The target is a DNA binding protein from Caudoviricetes.

Target sequence: MTMQHSTAEKRKRAERLVENLPDMLTASEVMEFFRVSRTTVGEWLKNGSLPGSMKIGRDWRIPKTDIIDLAIKMYGNTEETGEED

Starting minibinder: SSESSRSVAEIIEDFREFMEDATGMALDTAEDNGDEQMIRTIINVAAQRYRKFVEELREALAAQ

Here is the predicted structure of the unmutated complex.
Amino acid sequence: MTMQHSTAEKRKRAERLVENLPDMLTASEVMEFFRVSRTTVGEWLKNGSLPGSMKIGRDWRIPKTDIIDLAIKMYGNTEETGEED
Amino acid sequence: SSESSRSVAEIIEDFREFMEDATGMALDTAEDNGDEQMIRTIINVAAQRYRKFVEELREALAAQ
């Protein structure tokens, strides 16, 4: 079984990058952090990239842990192309 | 002096350490064929950190 030895390192780096963000983010805060459009965040919400997110009224609440997981994916390909989502 | 006051040198060192981490993360992303969006994100975070650094430094210099 091949372990992704760099996943833990990527998580530590992503946590450093997001340490000043609140535990729950609005869609606008996600847009600002990644410098992406509202359409892109909408795509992430629809395709499961932000799976812990909840829509409360008209607003989204997006957990920081989802931001960390997404940032890890953006770091780059791993040597193992397993079941990362 | 209070523990909430940092010296000018401490402010500069904290910023230098942050930038070492940020550029390291950006380089890793580039070398790992990562999503260029992560590099843009790092630039944005670094820009915000720089503004904070400038504010902290100005306050420390004014306090002497």
């Amino acid at each position: 079984m091949t372990m992704q030895h760099s996943t833990a390192e990527k998580r530590k780096r992503a946590e450093r990058l997001v340490e000043n963000l609140p535990d729950m983010l609005t869609a606008s805060e996600v847009m600002e952090f990644f410098r992406v459009s509202r359409t892109t965040v909408g795509e992430w919400l629809k395709n499961g990239s932000l799976p812990g997110s909840m829509k409360i009224g008209r607003d989204w609440r997006i957990p920081k842990t989802d931001i960390i997981d997404l940032a890890i994916k953006m770091y780059g390909n791993t040597e193992e192309t397993g079941e990362e989502d | 002096s209070s523990e909430s006051s940092r010296s000018v040198a401490e402010i500069i060192e904290d910023f230098r350490e942050f930038m070492e981490d940020a550029t390291g993360m950006a380089l890793d992303t580039a070398e790992d064929n990562g999503d260029e969006q992560m590099i843009r994100t790092i630039i944005n975070v670094a820009a915000q950190r720089y503004r904070k650094f400038v504010e902290e430094l100005r306050e420390a210099l004014a306090a002497q």

Every structure and every effect on binding here comes from computation, not measurement.

## Position 28

The binder's D28, in helix 1, forms a salt bridge with the target's R13 and rests against its Y75. In which direction does D28L push predicted binding? Downward, and the model no longer places the binder with confidence. Leucine cannot pair with arginine, so the missing charge is a likely cause.

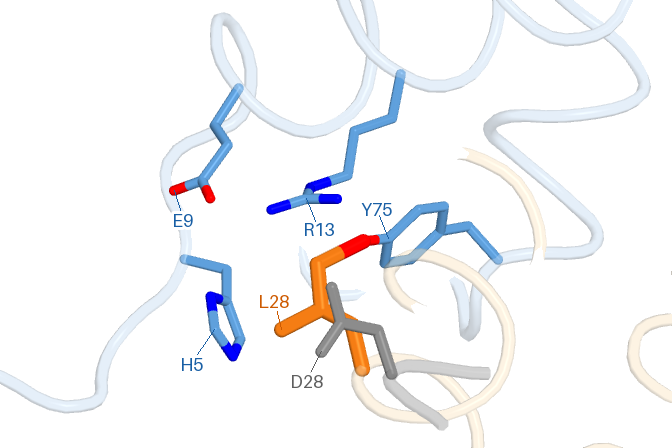
D28L beside the target's R13 and Y75, with the old side chain gray, the new one orange and target residues blue. Throughout, dashed lines are the polar contacts of just the one model drawn; the text counts only contacts that most of the models share.

## Position 32

The binder's D32 makes a backbone-to-backbone hydrogen bond with the target's N77. What is your call on D32V: keep, cut or indifferent? Indifferent; predicted binding is flat, and the starting design remains the current lead. V32 leans on the target's G76 instead, while contacts elsewhere come and go, suggesting that the aspartate is dispensable.

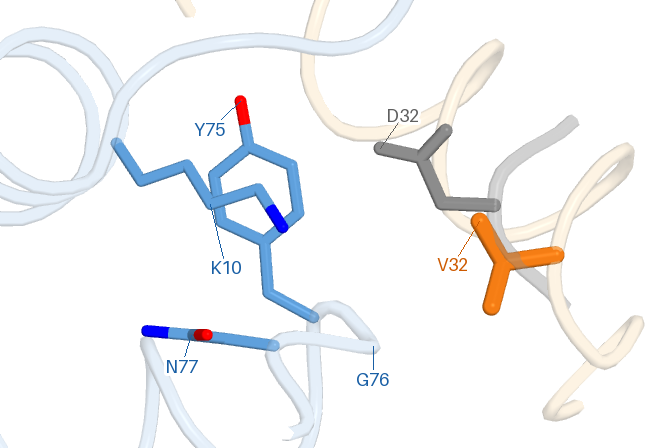
D32V near the target's G76 and N77.

## Positions 29 and 32

The binder's T29 lies against the target's Y75, a turn from D32 and its bond to N77. Is T29V+D32E predicted to be the better binder? No, it is predicted worse, with no reliable docking. Valine removes a hydroxyl and glutamate lengthens an acid, but this variant cannot separate the two.

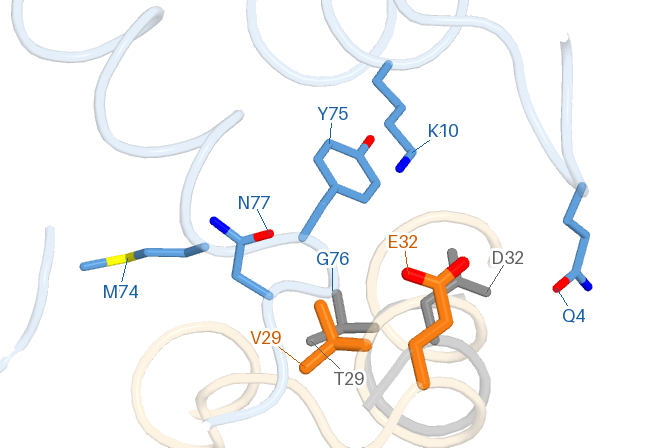
T29V+D32E near the target's Y75, G76 and N77.

## Positions 21 and 44

The binder's D21 pairs with the target's R16, while N44, in helix 2, hydrogen-bonds to the target's E32 backbone and touches R35. Does D21E+N44D leave predicted binding better or worse than the current lead's? Worse, and the binder's placement becomes uncertain. An acid at 44 may repel E32, though the longer acid at 21 could also be responsible.

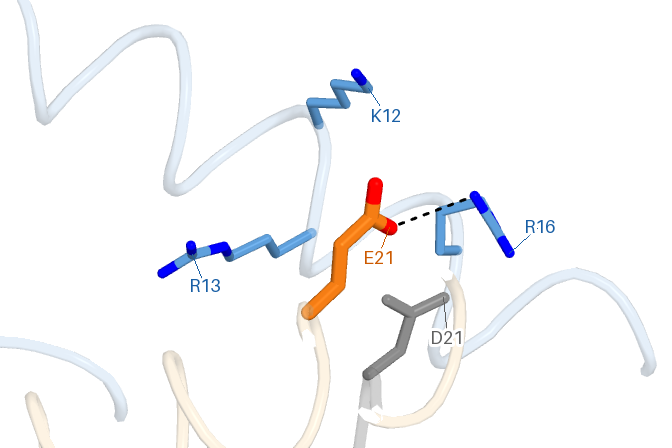
D21E beside the target's R13 and R16.

## Position 42

The binder's I42 sits against the target's L17. Does I42D give the target a stronger predicted partner? No, a weaker one, with no dependable bound arrangement. Pressing a charge against leucine probably costs the acid its water and offers nothing in return.

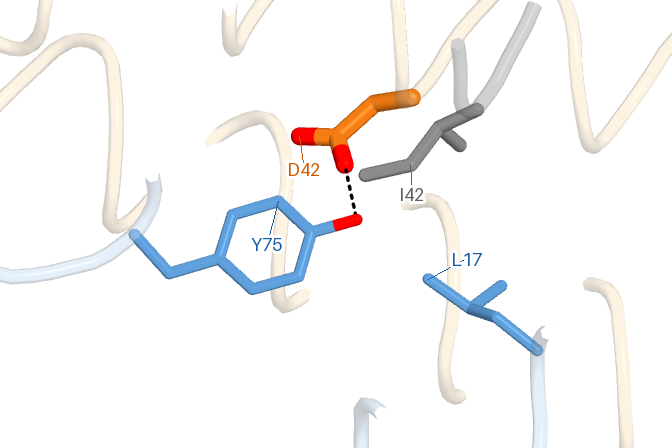
I42D near the target's L17 and Y75.

## Positions 34 and 41

The binder's loop residue G34 grazes the target's M74, Y75 and G76, and its T41 rests on the target's F33 and F34. After G34R+T41S, does predicted binding go down? Yes, it does, and the model cannot settle on a complex. The loop may need glycine's flexibility, or the aromatic rings may need threonine's methyl group.

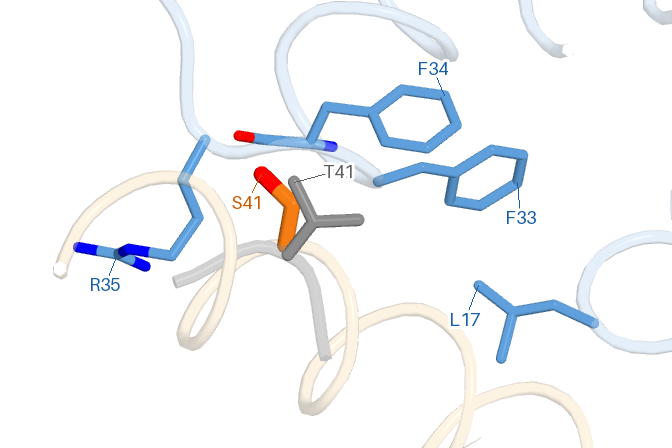
T41S beside the target's F33 and F34.

## Positions 42 and 45

The binder's I42 and V45 both contact the target's L17, and V45 also reaches F33. Which way does I42F+V45I move predicted binding? Downward, leaving no trustworthy pose. Both swaps stay hydrophobic but add bulk, so crowding is plausible.

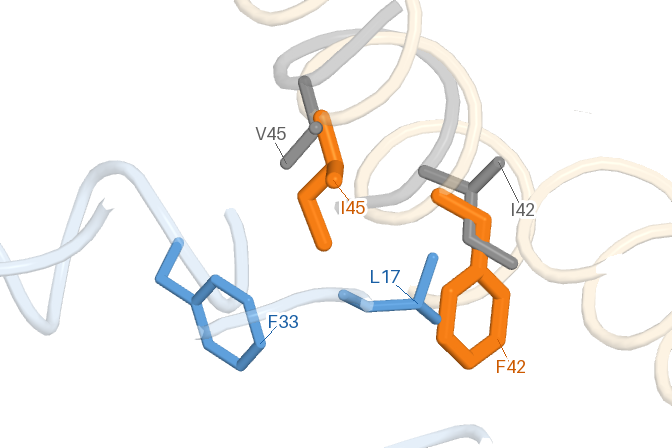
I42F+V45I by the target's L17 and F33.

## Positions 38 and 44

The binder's M38 touches the target's A71 and M74, while N44 meets its E32 backbone and R35. Would you keep M38F+N44H, cut it or shrug? Keep it; predicted binding improves greatly, and this becomes the current lead.

F38 retains methionine's partners and extends to the target's L17 and Y75. H44 preserves the asparagine's contacts and adds hydrogen bonds to E32 and R35. A ring filling a hydrophobic hollow and a better connected polar neighbor could both help, and neither is tested alone.

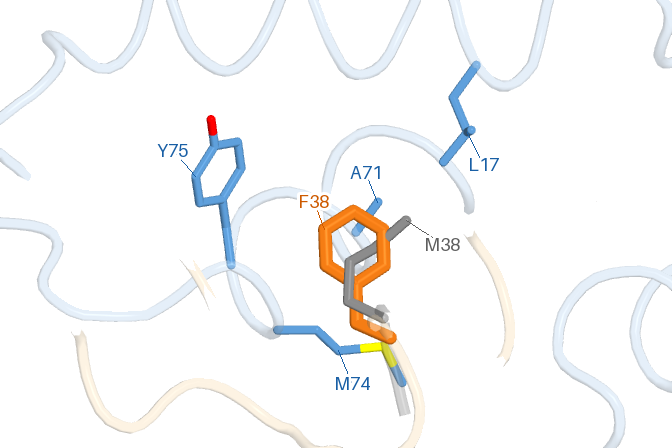
M38F among the target's L17, A71, M74 and Y75.

## Position 48

The binder's Q48 only brushes the target's E32. Is Q48K predicted to bind better than the current lead? No, worse. Yet K48 forms a salt bridge with E32, and the binder's K52 gains a hydrogen bond to the target's N20. These contacts do not explain the decline.

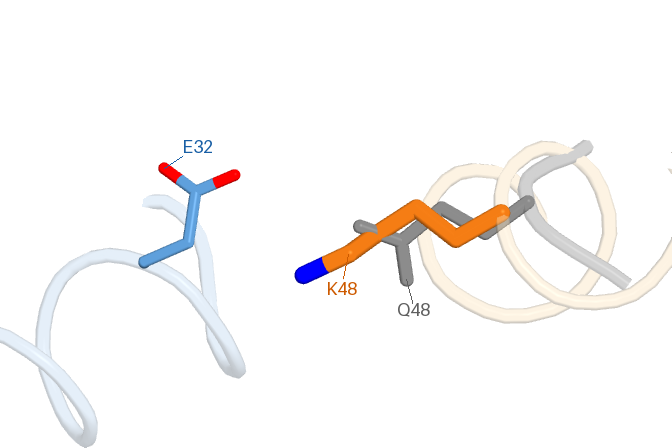
Q48K beside the target's E32.

## Position 49

The binder's R49 forms a salt bridge with the target's E19. Where does R49N leave predicted binding, better or worse? Far worse. N49 merely skims the target's N20, and the bridge is gone. Reaching E19 seems to take a long, positive side chain.

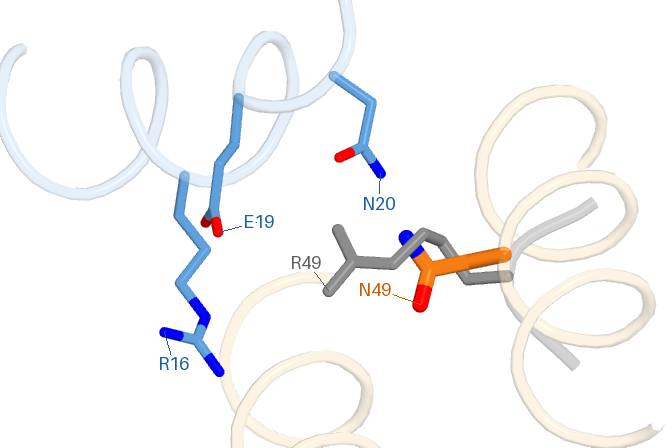
R49N near the target's R16, E19 and N20.

## Positions 25 and 49

The binder's M25 nestles against the target's R13, L17 and Y75, while R49 pairs with E19. Should we expect M25F+R49E to make a stronger partner? No, a much weaker one, which the model cannot place reliably. Glutamate would face E19 with a like charge, and losing R49 is already costly alone, so the ring's share is unknown.

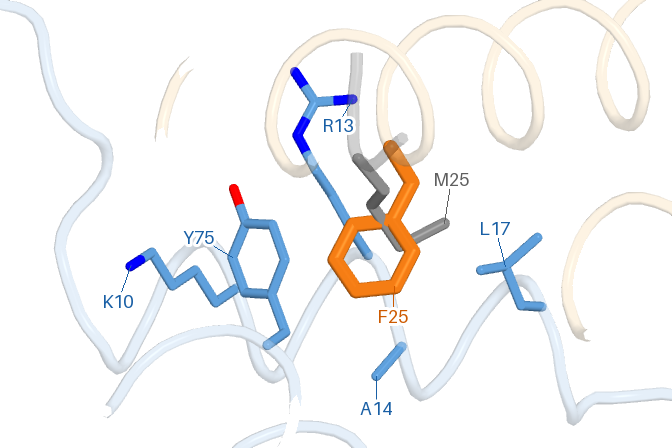
M25F among the target's R13, L17 and Y75.

## Positions 17 and 25

The binder's E17 makes a salt bridge with the target's R16, and M25 lies against R13, L17 and Y75. With E17D+M25F, does predicted binding fall? Yes, sharply, and the docking is uncertain. Both variants carrying M25F fare badly, hinting that a rigid ring fits poorly where methionine can bend, although the shortened acid may contribute here.

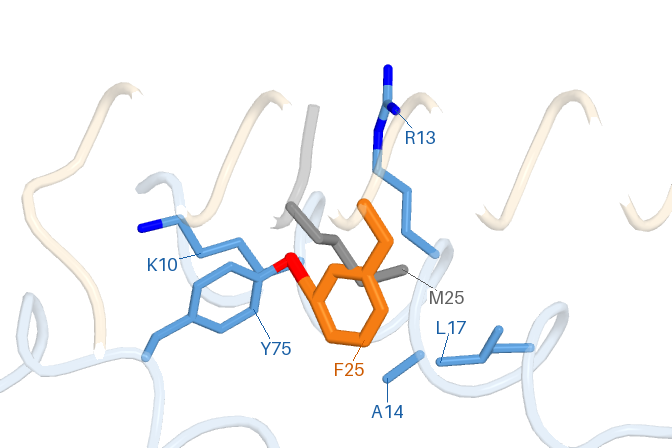
M25F with the target's R13, A14, L17 and Y75.

## Positions 14 and 29

The binder's D14 sits near the like charge of the target's E19, and T29 now only grazes its M74 and Y75. In which direction does D14Y+T29E send predicted binding? Steeply downward, with no convincing complex. Any relief from repulsion may be outweighed by tyrosine's bulk or by a new charge beside Y75.

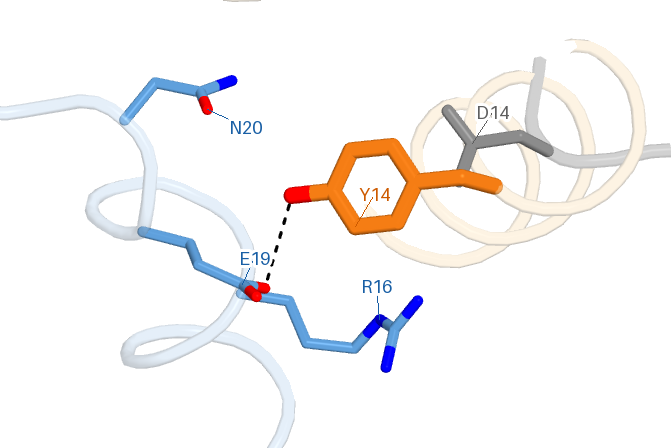
D14Y near the target's R16, E19 and N20.

## Position 21

In the current lead, the binder's D21 rests on the target's R13 and forms salt bridges with R13 and R16. Keep, cut or indifferent on D21S? Keep; predicted binding improves, and this variant becomes the current lead.

S21 hardly reaches either arginine, and the binder's H44 loses a hydrogen bond to the target's E32, so the contacts do not account for the gain. Perhaps a small side chain frees the arginines to meet other binder acids.

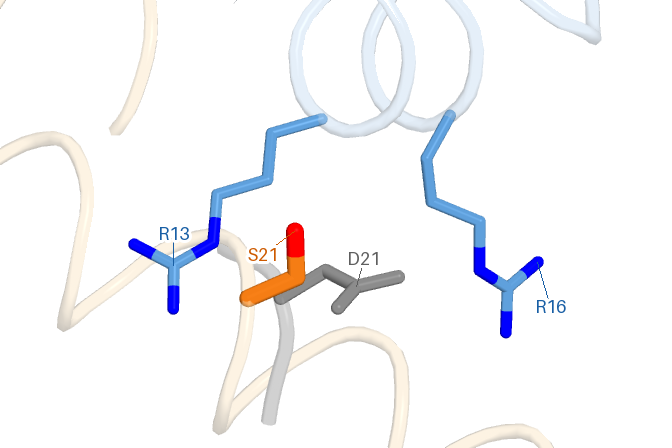
D21S beside the target's R13 and R16.

## Positions 17 and 40

The binder's E17 now just brushes the target's R16, as its R40 does the target's R35. Is E17A+R40L predicted to be the better binder? No, it is predicted worse. The new residues touch just as lightly, but the binder's D14 loses its salt bridge and hydrogen bond with R16. The harm may therefore be indirect.

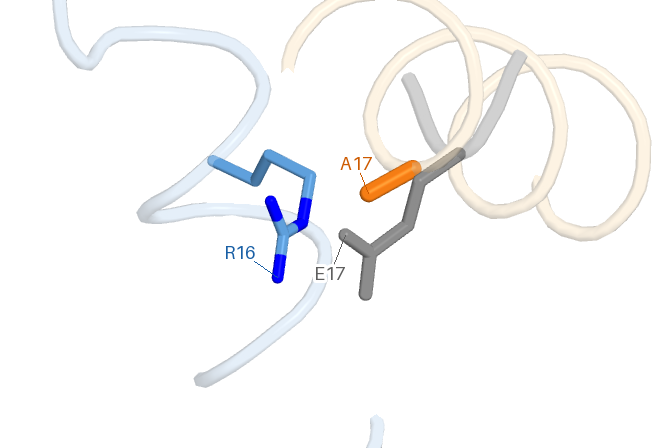
E17A near the target's R16.

## Positions 24 and 35

The binder's G24 scarcely meets the target's R13, while its loop residue D35 touches the target's M74 and bonds with it backbone to backbone. Does G24Q+D35N leave predicted binding better or worse? Better, and it takes over as the current lead.

Q24 lies against R13, while N35 retains only slight contact with M74. Glutamine adds surface and usually steadies a helix better than glycine, which may explain the gain, but removing the loop's charge could matter too.

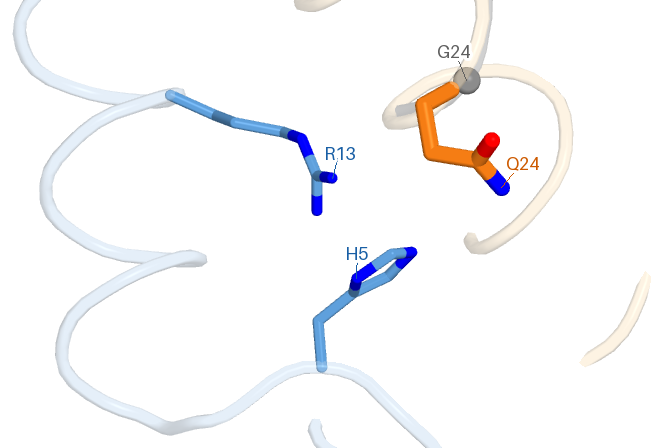
G24Q near the target's H5 and R13.

## Position 32 again

The binder's D32 now only skims the target's G76. Does D32E offer the target a stronger predicted partner? No, an equivalent one, so the current lead stands. E32 reaches the target's K10 to form a salt bridge, which probably gains little at the watery rim of the interface.

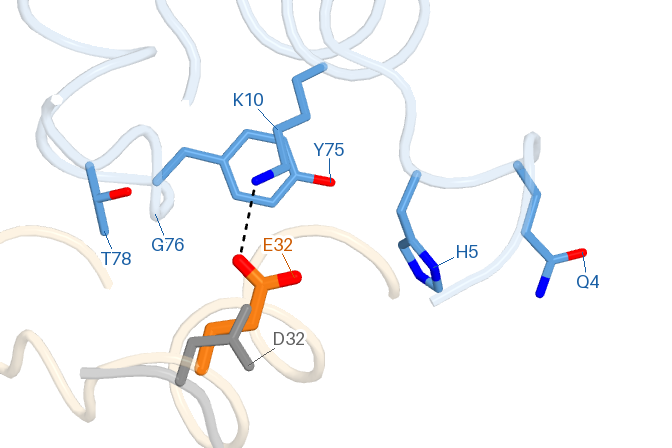
D32E near the target's K10 and G76.

## Position 45

The binder's V45 sits on the target's L17 and F33. After V45L, does predicted binding drop? Yes, a long way. L45 keeps those partners, and the binder even gains contacts, from E17 to the target's R16 and from M25 to its A14. The contacts leave the drop unexplained, but a tight space would fit both this result and the variant containing V45I.

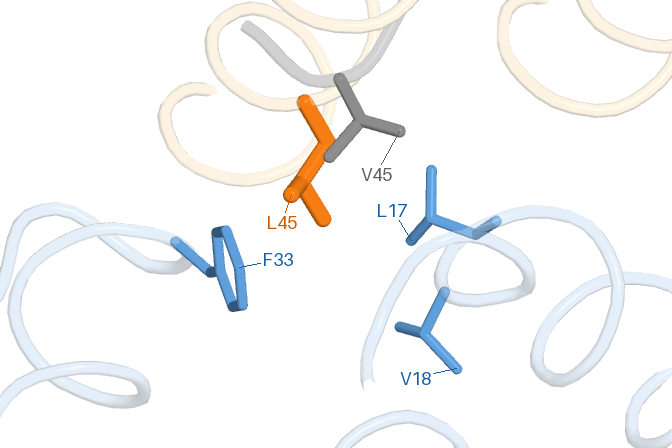
V45L against the target's L17, V18 and F33.

## Positions 14 and 24

The binder's D14 holds the target's R16 through a salt bridge and a backbone hydrogen bond, close to E19, while Q24 rests on R13. Which way does D14W+Q24N push predicted binding? Far downward.

W14 lies on E19 and gives up the bonds to R16, which pairs with the binder's E17 instead. N24 still touches R13. Losing the acid is the likelier cause, in line with the variant containing D14Y, though neither isolates it.

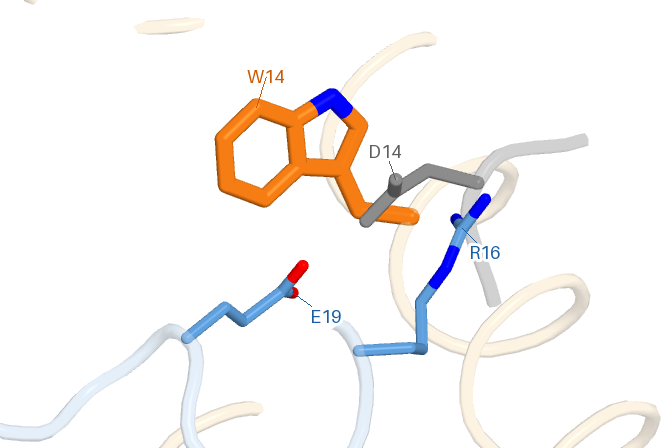
D14W beside the target's R16 and E19.

## What this target wants

The best design carries D21S+G24Q+D35N+M38F+N44H. It has a confidently modelled interface and is predicted to bind far better than the starting design.

Final sequence: SSESSRSVAEIIEDFREFMESATQMALDTAEDNGNEQFIRTIIHVAAQRYRKFVEELREALAAQ

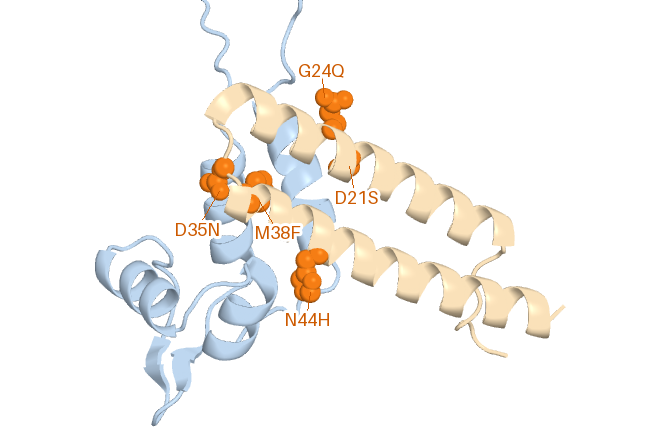
The final complex, with the target pale blue, the binder pale orange and side chains that differ from the start as orange spheres.

The predictions favor a closely fitted hydrophobic center over the target's L17, F33, F34, A71, M74 and Y75. The binder covers it with flexible M25, aromatic F38 and the branched side chains of T41, I42 and V45. The ring at 38 arrives together with H44, which lies against the target's R35, in the largest predicted gain. Variants with extra bulk at 25, 42 or 45, or a charge at 42, fare worse.

Around that center, the predictions favor specific charge pairs: binder D28 with target R13, binder R49 with target E19 and, less certainly, binder D14 with target R16. They prefer a small, neutral serine at 21, and glutamine at 24 together with asparagine at 35, while position 32 tolerates valine or glutamate.

They argue against large rings at 14 and against adding salt bridges for their own sake. A new bridge from 48 accompanies weaker predicted binding, one from 32 changes little, and giving up those at 21 accompanies an improvement.